# Designing a minibinder for a MaoC-like protein from Bacillota

Target sequence: MPEYKYYEDYEIGEKQVTSSRTMTEADIRLFIGCSDNTHPVHVDEEYCKRHPAIKGCIVQGVLTLGVADGFMAREIGPSKVPTVHYGHDKVRYIKPVYPGDSIHCETEVIDKYEKNEQFGVVTWNVNVVNQNNEVVLFHIDKQYIGRRPADKKE

Starting binder: SRIRAYADIRLRIPSSGAVLTGRVAVDEDGEAHVTYEISNADPRDRELLEGAFARSAAIDAAPLRRR

In silico complex, binder last:
Amino acid sequence: MPEYKYYEDYEIGEKQVTSSRTMTEADIRLFIGCSDNTHPVHVDEEYCKRHPAIKGCIVQGVLTLGVADGFMAREIGPSKVPTVHYGHDKVRYIKPVYPGDSIHCETEVIDKYEKNEQFGVVTWNVNVVNQNNEVVLFHIDKQYIGRRPADKKE
Amino acid sequence: SRIRAYADIRLRIPSSGAVLTGRVAVDEDGEAHVTYEISNADPRDRELLEGAFARSAAIDAAPLRRR
């Protein structure tokens, strides 16, 4: 995790690959606790059997996005430079994620612009990729990132 | 056959510092040729970088074929 990576330090075309994490049935249950998302496709194996394209209960799509955001926060964004989300554009849930799947993010900086004297916006393409090298979720991640202070330019 | 166009690709795993540097090149027949080197990678990081490189190289080859 970069401690002091200011807006100016991100380069368009910069590509990174995060560590990976296994998704579990426990993750599904924890997310229900804070989201109330109990749709049968996430919790009812008999419901899932009625749908020929589904192998079993699936991880909530928004939970996968939240886990991807966790990788961005821990590995891509700075820890000691102010940053907050500006937006998530073009979110696409491409393939189901099942308990037991491992996912990671593959990112590319695709745009940046100055917002004001204190902040710029950095934009990434983010692919969430499973253990079979398949993209399961894509989104465009936009974050406010602090600009280098005027008396600390380097 | 001669190389008509190429793109350089650099991938990094921030948490470990593992790095892949590579190139995808398209020859005059439209065939893609890839080379890469990996540094600072344990076996798991190497696997992640190789998978990511294959995807990036496939994506980057398309515009090179149009040249």

None of these binders has been made or tested; all structures and binding effects are predictions.

## Design 1

In the starting binder, our first parent, the backbone of helix residue G51 hydrogen-bonds to target N133. Binder R55 forms a salt bridge with target E106, hydrogen-bonds to N133 and rests against V129. Does G51V+R55D disrupt association with the target?

Prediction: Yes, severely. No reliable bound pose emerges. Aspartate probably repels E106 where arginine attracted it, and valine may crowd N133, but the two effects cannot be separated. The parent stays.

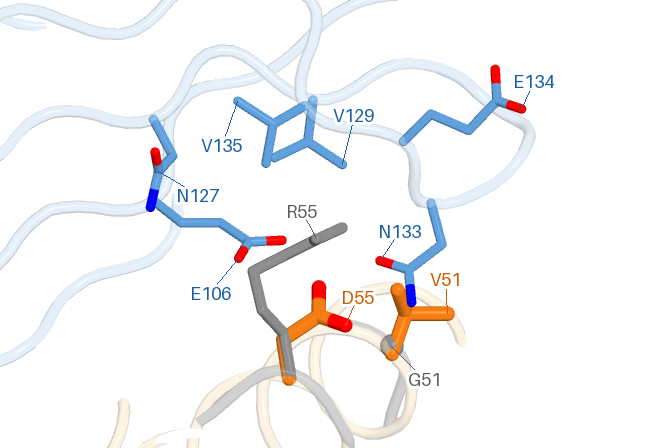
G51V+R55D laid onto the parent's pose near target E106, V129 and N133, with old side chains gray, new ones orange and target residues blue. In every panel, a dashed line is a polar contact in that particular model; the text counts only contacts that most of the models share.

## Design 2

Binder R44, on the helix, hydrogen-bonds to target S20. State whether R44E is favourable or unfavourable for binding.

Prediction: Favourable. E44 only grazes S20. Binder P14 shifts from target E75 to I76, and binder S56 loses its hydrogen bond to target K15. The more hydrophobic partner may suit proline, though the contacts do not clearly explain the gain. This design becomes the parent.

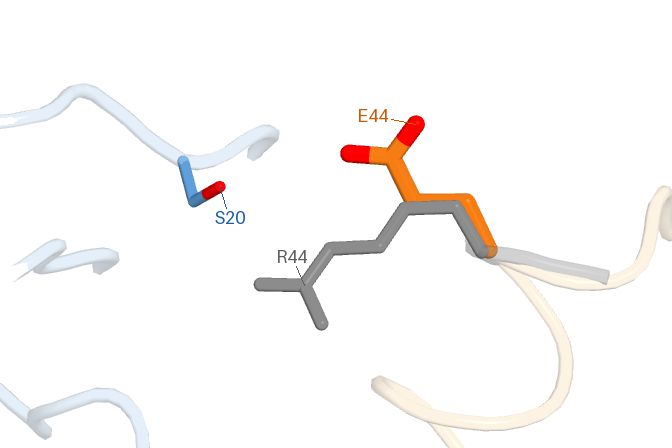
R44E beside target S20.

## Design 3

L11, on the binder's strand, lies against target K15, and L48, on its helix, against target H104. Determine whether binding rises after L11Y+L48R.

Prediction: No, it falls sharply. The binder finds no dependable position on the target. Both replacements are larger and more polar than leucine and may fit poorly among the present neighbours, but neither can be singled out. Design 2 remains the parent.

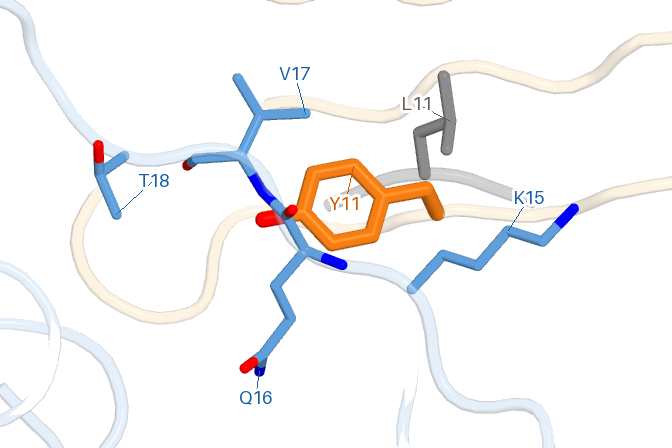
L11Y laid onto the parent's pose, with target K15, Q16, V17 and T18.

## Design 4

Binder L48 contacts target H104, while I59, further along the helix, has no lasting contact with the target. Does L48R+I59V disrupt association?

Prediction: Yes, association is badly disrupted, and the pose is uncertain. L48R is shared with Design 3, which suggests that this parent accommodates it poorly, although it has not been tried alone. Neither mutation is kept.

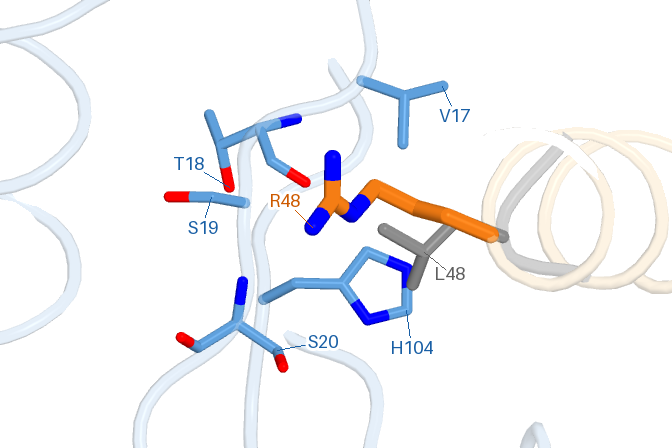
L48R laid onto the parent's pose, near target V17, T18 and H104.

## Design 5

Binder L11 and L48 touch target K15 and H104, respectively. Binder R12 pairs its backbone with that of target K15 and V17. State whether L11Y+R12S+L48R is favourable or unfavourable for binding.

Prediction: Favourable. Y11 spreads across target K15, Q16 and V17, and S12 preserves the strand pairing. R48 reaches both V17 and H104 and hydrogen-bonds to the backbone of target T18. Binder G51 loses its hydrogen bond to N133, and binder D60 its salt bridge with K15.

Only R12S separates this design from Design 3, so serine makes the difference in this combination. A small, uncharged residue may let the larger Y11 and R48 settle against the target strand. All three mutations pass into the new parent.

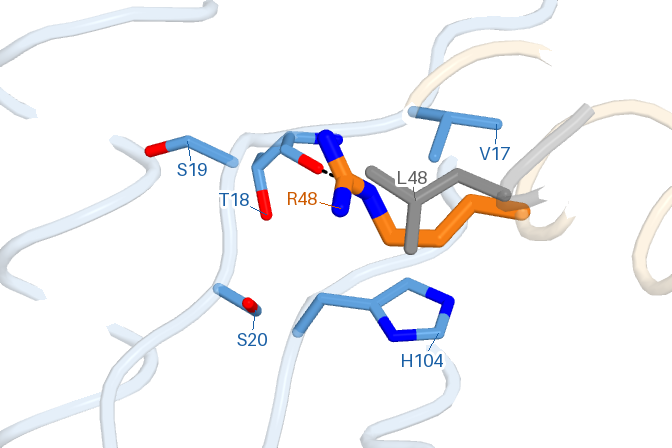
L48R with target V17, T18, S20 and H104.

## Design 6

On the binder helix, R48 engages target V17, T18 and H104, and A52 sits against target E106. Determine whether binding rises after R48L+A52L.

Prediction: No, it drops steeply, with no credible pose. Leucine cannot make the side-chain hydrogen bond to T18, and a bulkier residue at 52 may collide with E106. Earlier parents tolerated L48, so crowding at 52 is plausible but unproven. Design 5 stays as parent.

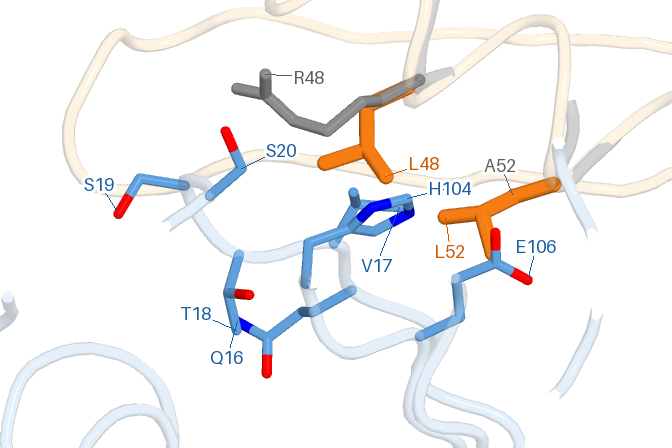
R48L+A52L laid onto the parent's pose, near target V17, T18, H104 and E106.

## Design 7

Binder S12 makes backbone hydrogen bonds with target K15 and V17. Does S12W disrupt association?

Prediction: Yes, this single mutation disrupts it severely and leaves no trustworthy pose. Tryptophan has the same backbone groups as serine, so its large ring probably hinders the close approach of the two strands. S12 is retained.

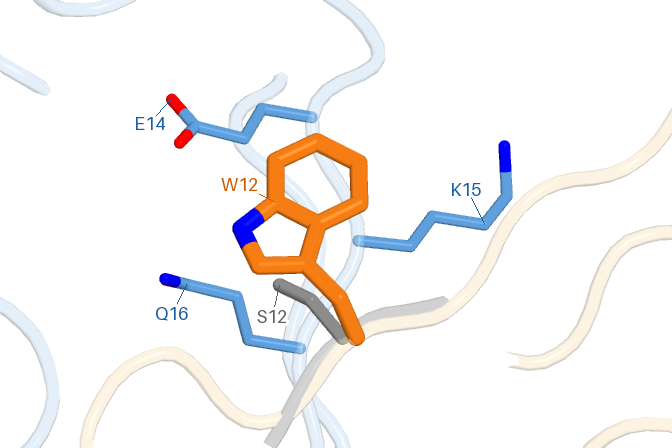
S12W laid onto the parent's pose, beside target E14, K15 and Q16.

## Design 8

Binder S12 pairs with the target strand, R48 contacts target V17, T18 and H104, and helix residue S56 just brushes target K15. State whether S12R+R48L+S56D is favourable or unfavourable for binding.

Prediction: Strongly unfavourable. No convincing complex forms, even though aspartate could in principle attract K15. R12 and L48 coexisted in Design 2, so their return may be harmful only alongside Y11, or D56 may be responsible. The parent is unchanged.

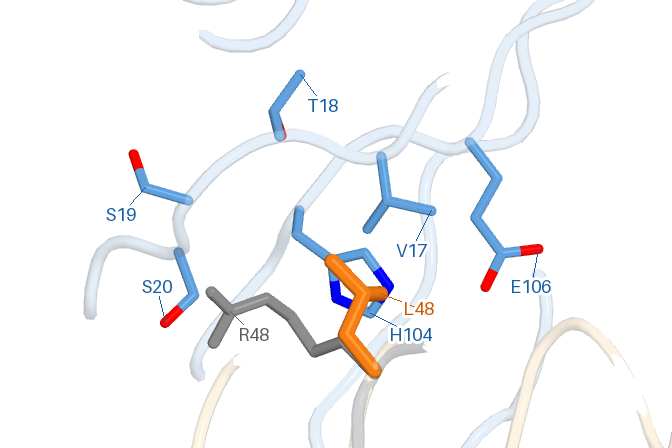
R48L laid onto the parent's pose, with target V17, T18, H104 and E106.

## Design 9

P14, in a binder loop, nestles against target Q16 and I76. Binder R48 meets target V17, T18 and H104, and A52 meets target E106. Determine whether binding rises after P14I+R48N+A52E.

Prediction: No, it falls a long way, and the binder cannot be placed reliably. Isoleucine lacks proline's rigidity, asparagine lacks arginine's reach, and glutamate brings a like charge toward E106. Any of these could contribute. None is carried forward.

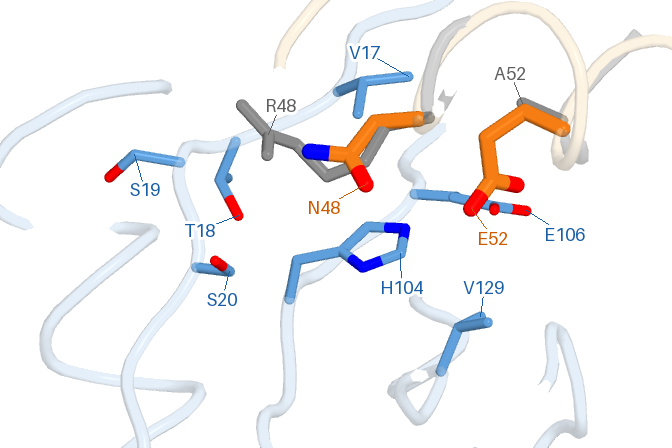
R48N+A52E laid onto the parent's pose, near target T18, H104, E106 and V129.

## Design 10

Binder Y11 covers target K15, Q16 and V17, while binder loop residue S15 lightly touches target S19 and E75. Does Y11W+S15K disrupt association?

Prediction: No, association is essentially unaffected. W11 keeps the tyrosine's contacts and adds target E106. The new lysine only skims target M1, S19 and E75, forming no salt bridge. Either aromatic ring seems able to cover this strand, although the two mutations could offset each other. Design 5 remains the parent.

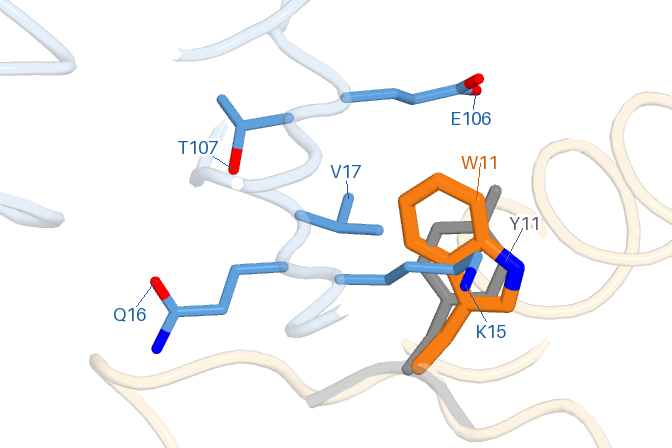
Y11W with target K15, Q16, V17 and E106.

## Design 11

On the binder strand, S12 pairs with target K15 and V17, and I13 leans on V17. State whether S12A+I13L is favourable or unfavourable for binding.

Prediction: Unfavourable. The backbone pairing survives, L13 still meets V17, and binder L49 now touches it too, so the contacts do not explain the decline. Alanine and leucine both favor helices more than the residues they replace, which might make the strand less stable. Both mutations are dropped.

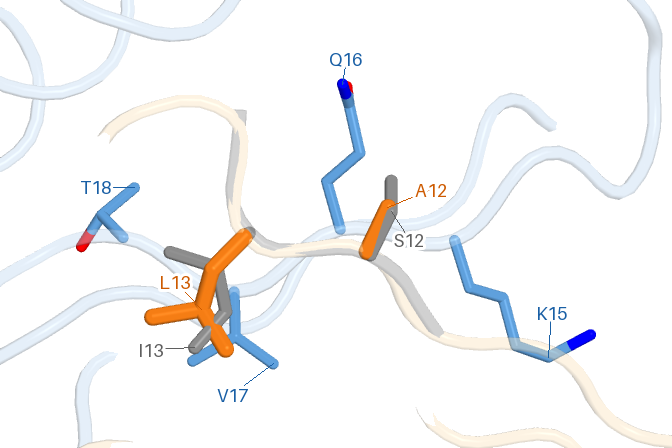
S12A+I13L alongside target K15, Q16, V17 and T18.

## Design 12

Binder S15, in the loop, makes only glancing contact with target S19 and E75. Determine whether binding rises after S15H.

Prediction: No, it falls substantially. H15 grazes only E75, and neighbouring binder P14 loses its contact with target I76. The ring may displace the loop in a way that the flexible lysine of Design 10 does not. Even a residue with little contact can matter, and S15 stays.

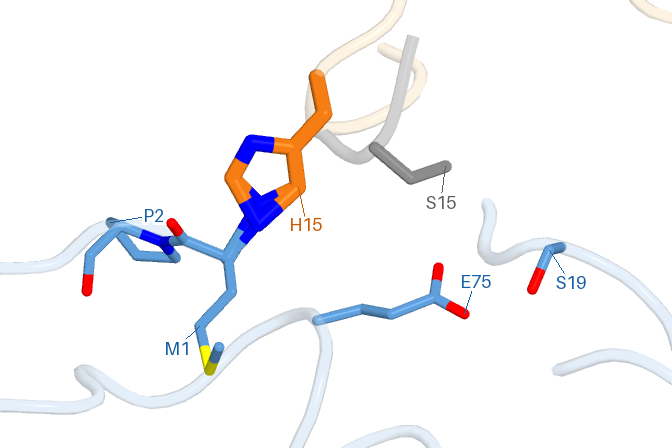
S15H near target M1, P2, S19 and E75.

## Design 13

Along the binder strand, R10 brushes target K15, Y11 lies over target K15, Q16 and V17, and S12 supplies the backbone pairing. Does R10D+Y11Q+S12N disrupt association?

Prediction: Yes, drastically; no well-defined pose remains. Glutamine removes the aromatic surface, while aspartate and asparagine are poor strand formers. Together they may undermine the pairing, though their individual effects are unknown. Design 5 is still the parent.

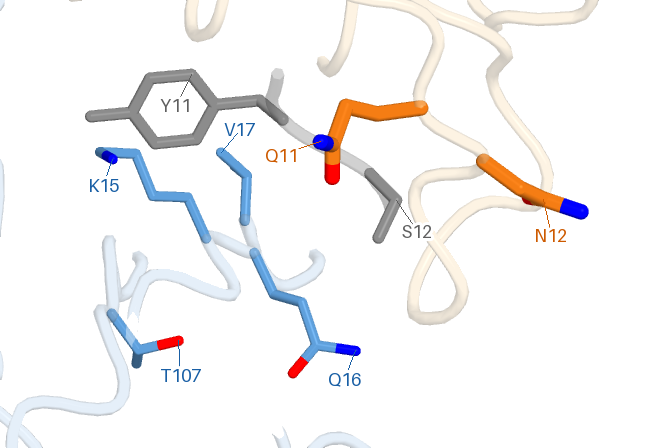
Y11Q+S12N laid onto the parent's pose, with target K15, Q16, V17 and T107.

## Design 14

I59 and P63 lie late in the binder helix, and neither touches the target consistently. State whether I59V+P63R is favourable or unfavourable for binding.

Prediction: Favourable. Neither replacement gains a steady target contact, so the interface offers no explanation. Removing proline, which interrupts helical hydrogen bonding, may stabilize the binder, but valine could also contribute. This design becomes the parent, with both mutations.

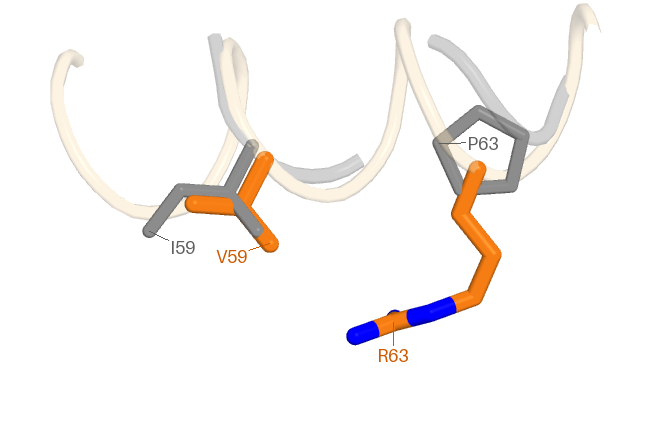
I59V+P63R, with no target residue close enough to be drawn.

## Design 15

Binder S12 pairs with the target strand, and R48 contacts target V17, T18 and H104. Binder R55 forms a salt bridge with target E106, hydrogen-bonds to N133 and rests on V135. Determine whether binding rises after S12K+R48K+R55N.

Prediction: No, it falls. K12 maintains the pairing, K48 keeps the arginine's contacts and adds a hydrogen bond to target S20, and binder G51 regains its bond to N133. However, N55 scarcely reaches E106 or N133. Losing the long, charged side chain at 55 is the likeliest cause, though it is not isolated here. Design 14 stays as parent.

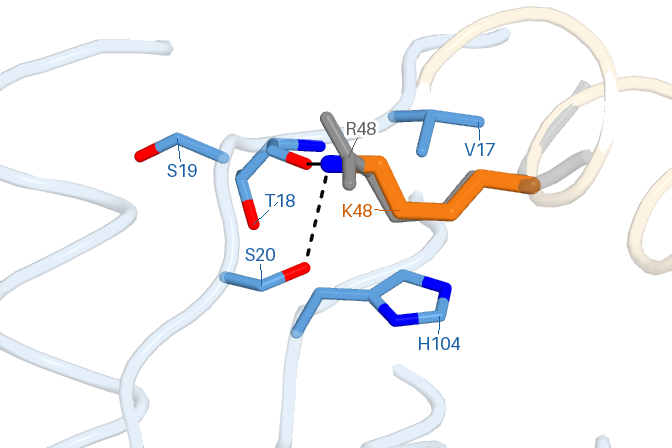
R48K with target V17, T18, S20 and H104.

## Design 16

Binder P14 sits against target Q16 and I76, and binder A52 against target E106. Does P14M+A52R disrupt association?

Prediction: Yes, heavily, leaving no reliable pose. Arginine would complement the charge of E106 but may be too large for this spot, and methionine may loosen the loop. Leucine, glutamate and arginine at 52 all appear in much poorer designs, always with other mutations. The parent stands.

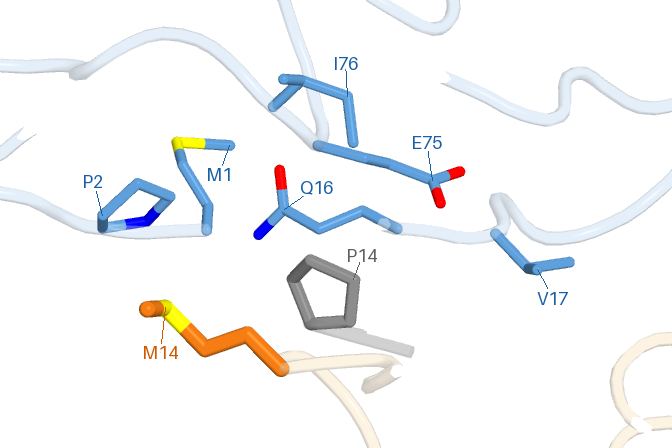
P14M laid onto the parent's pose, near target Q16, V17, E75 and I76.

## What the predictions favor

Design 14 is the best overall, carrying L11Y+R12S+R44E+L48R+I59V+P63R. It is predicted to bind far better than the starting binder, and its interface is modelled with confidence.

Final binder: SRIRAYADIRYSIPSSGAVLTGRVAVDEDGEAHVTYEISNADPEDRERLEGAFARSAAVDAARLRRR

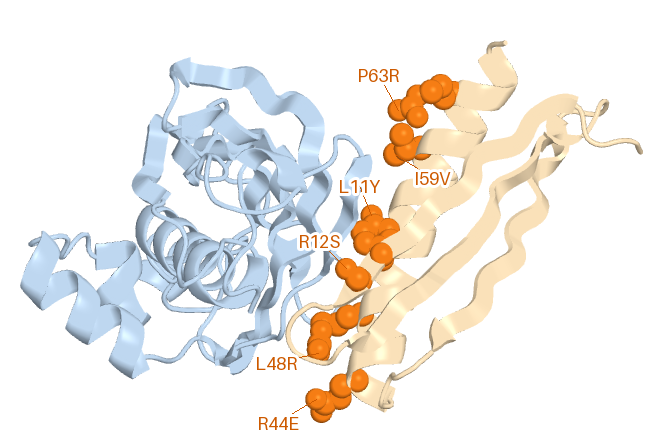
The whole final complex, with the target pale blue, the binder pale orange and side chains that differ from the start as orange spheres.

The predictions favor a binder strand that pairs with the backbone of target K15 and V17. It is best served by an aromatic residue at binder position 11, a small serine at 12 and isoleucine at 13 against V17. In the following loop, proline at 14 supplies the contact with target Q16 and I76.

On the binder helix, they favor a long, positively charged side chain at 48 that spans target V17 and H104 and hydrogen-bonds to T18; the modelled benefit appears with Y11 and S12 together. Alanine suits position 52 beside target E106, and arginine at 55 links target E106, N133 and V135. Away from these main contacts, E44 and the V59 and R63 pair improve predicted binding.

Avoid tryptophan at binder position 12 and histidine at 15, each sharply unfavourable on its own in the predictions. Evidence from combined mutations also argues against enlarging A52, replacing P14, placing poor strand formers at 10 to 12, or putting a short or acidic residue at 55.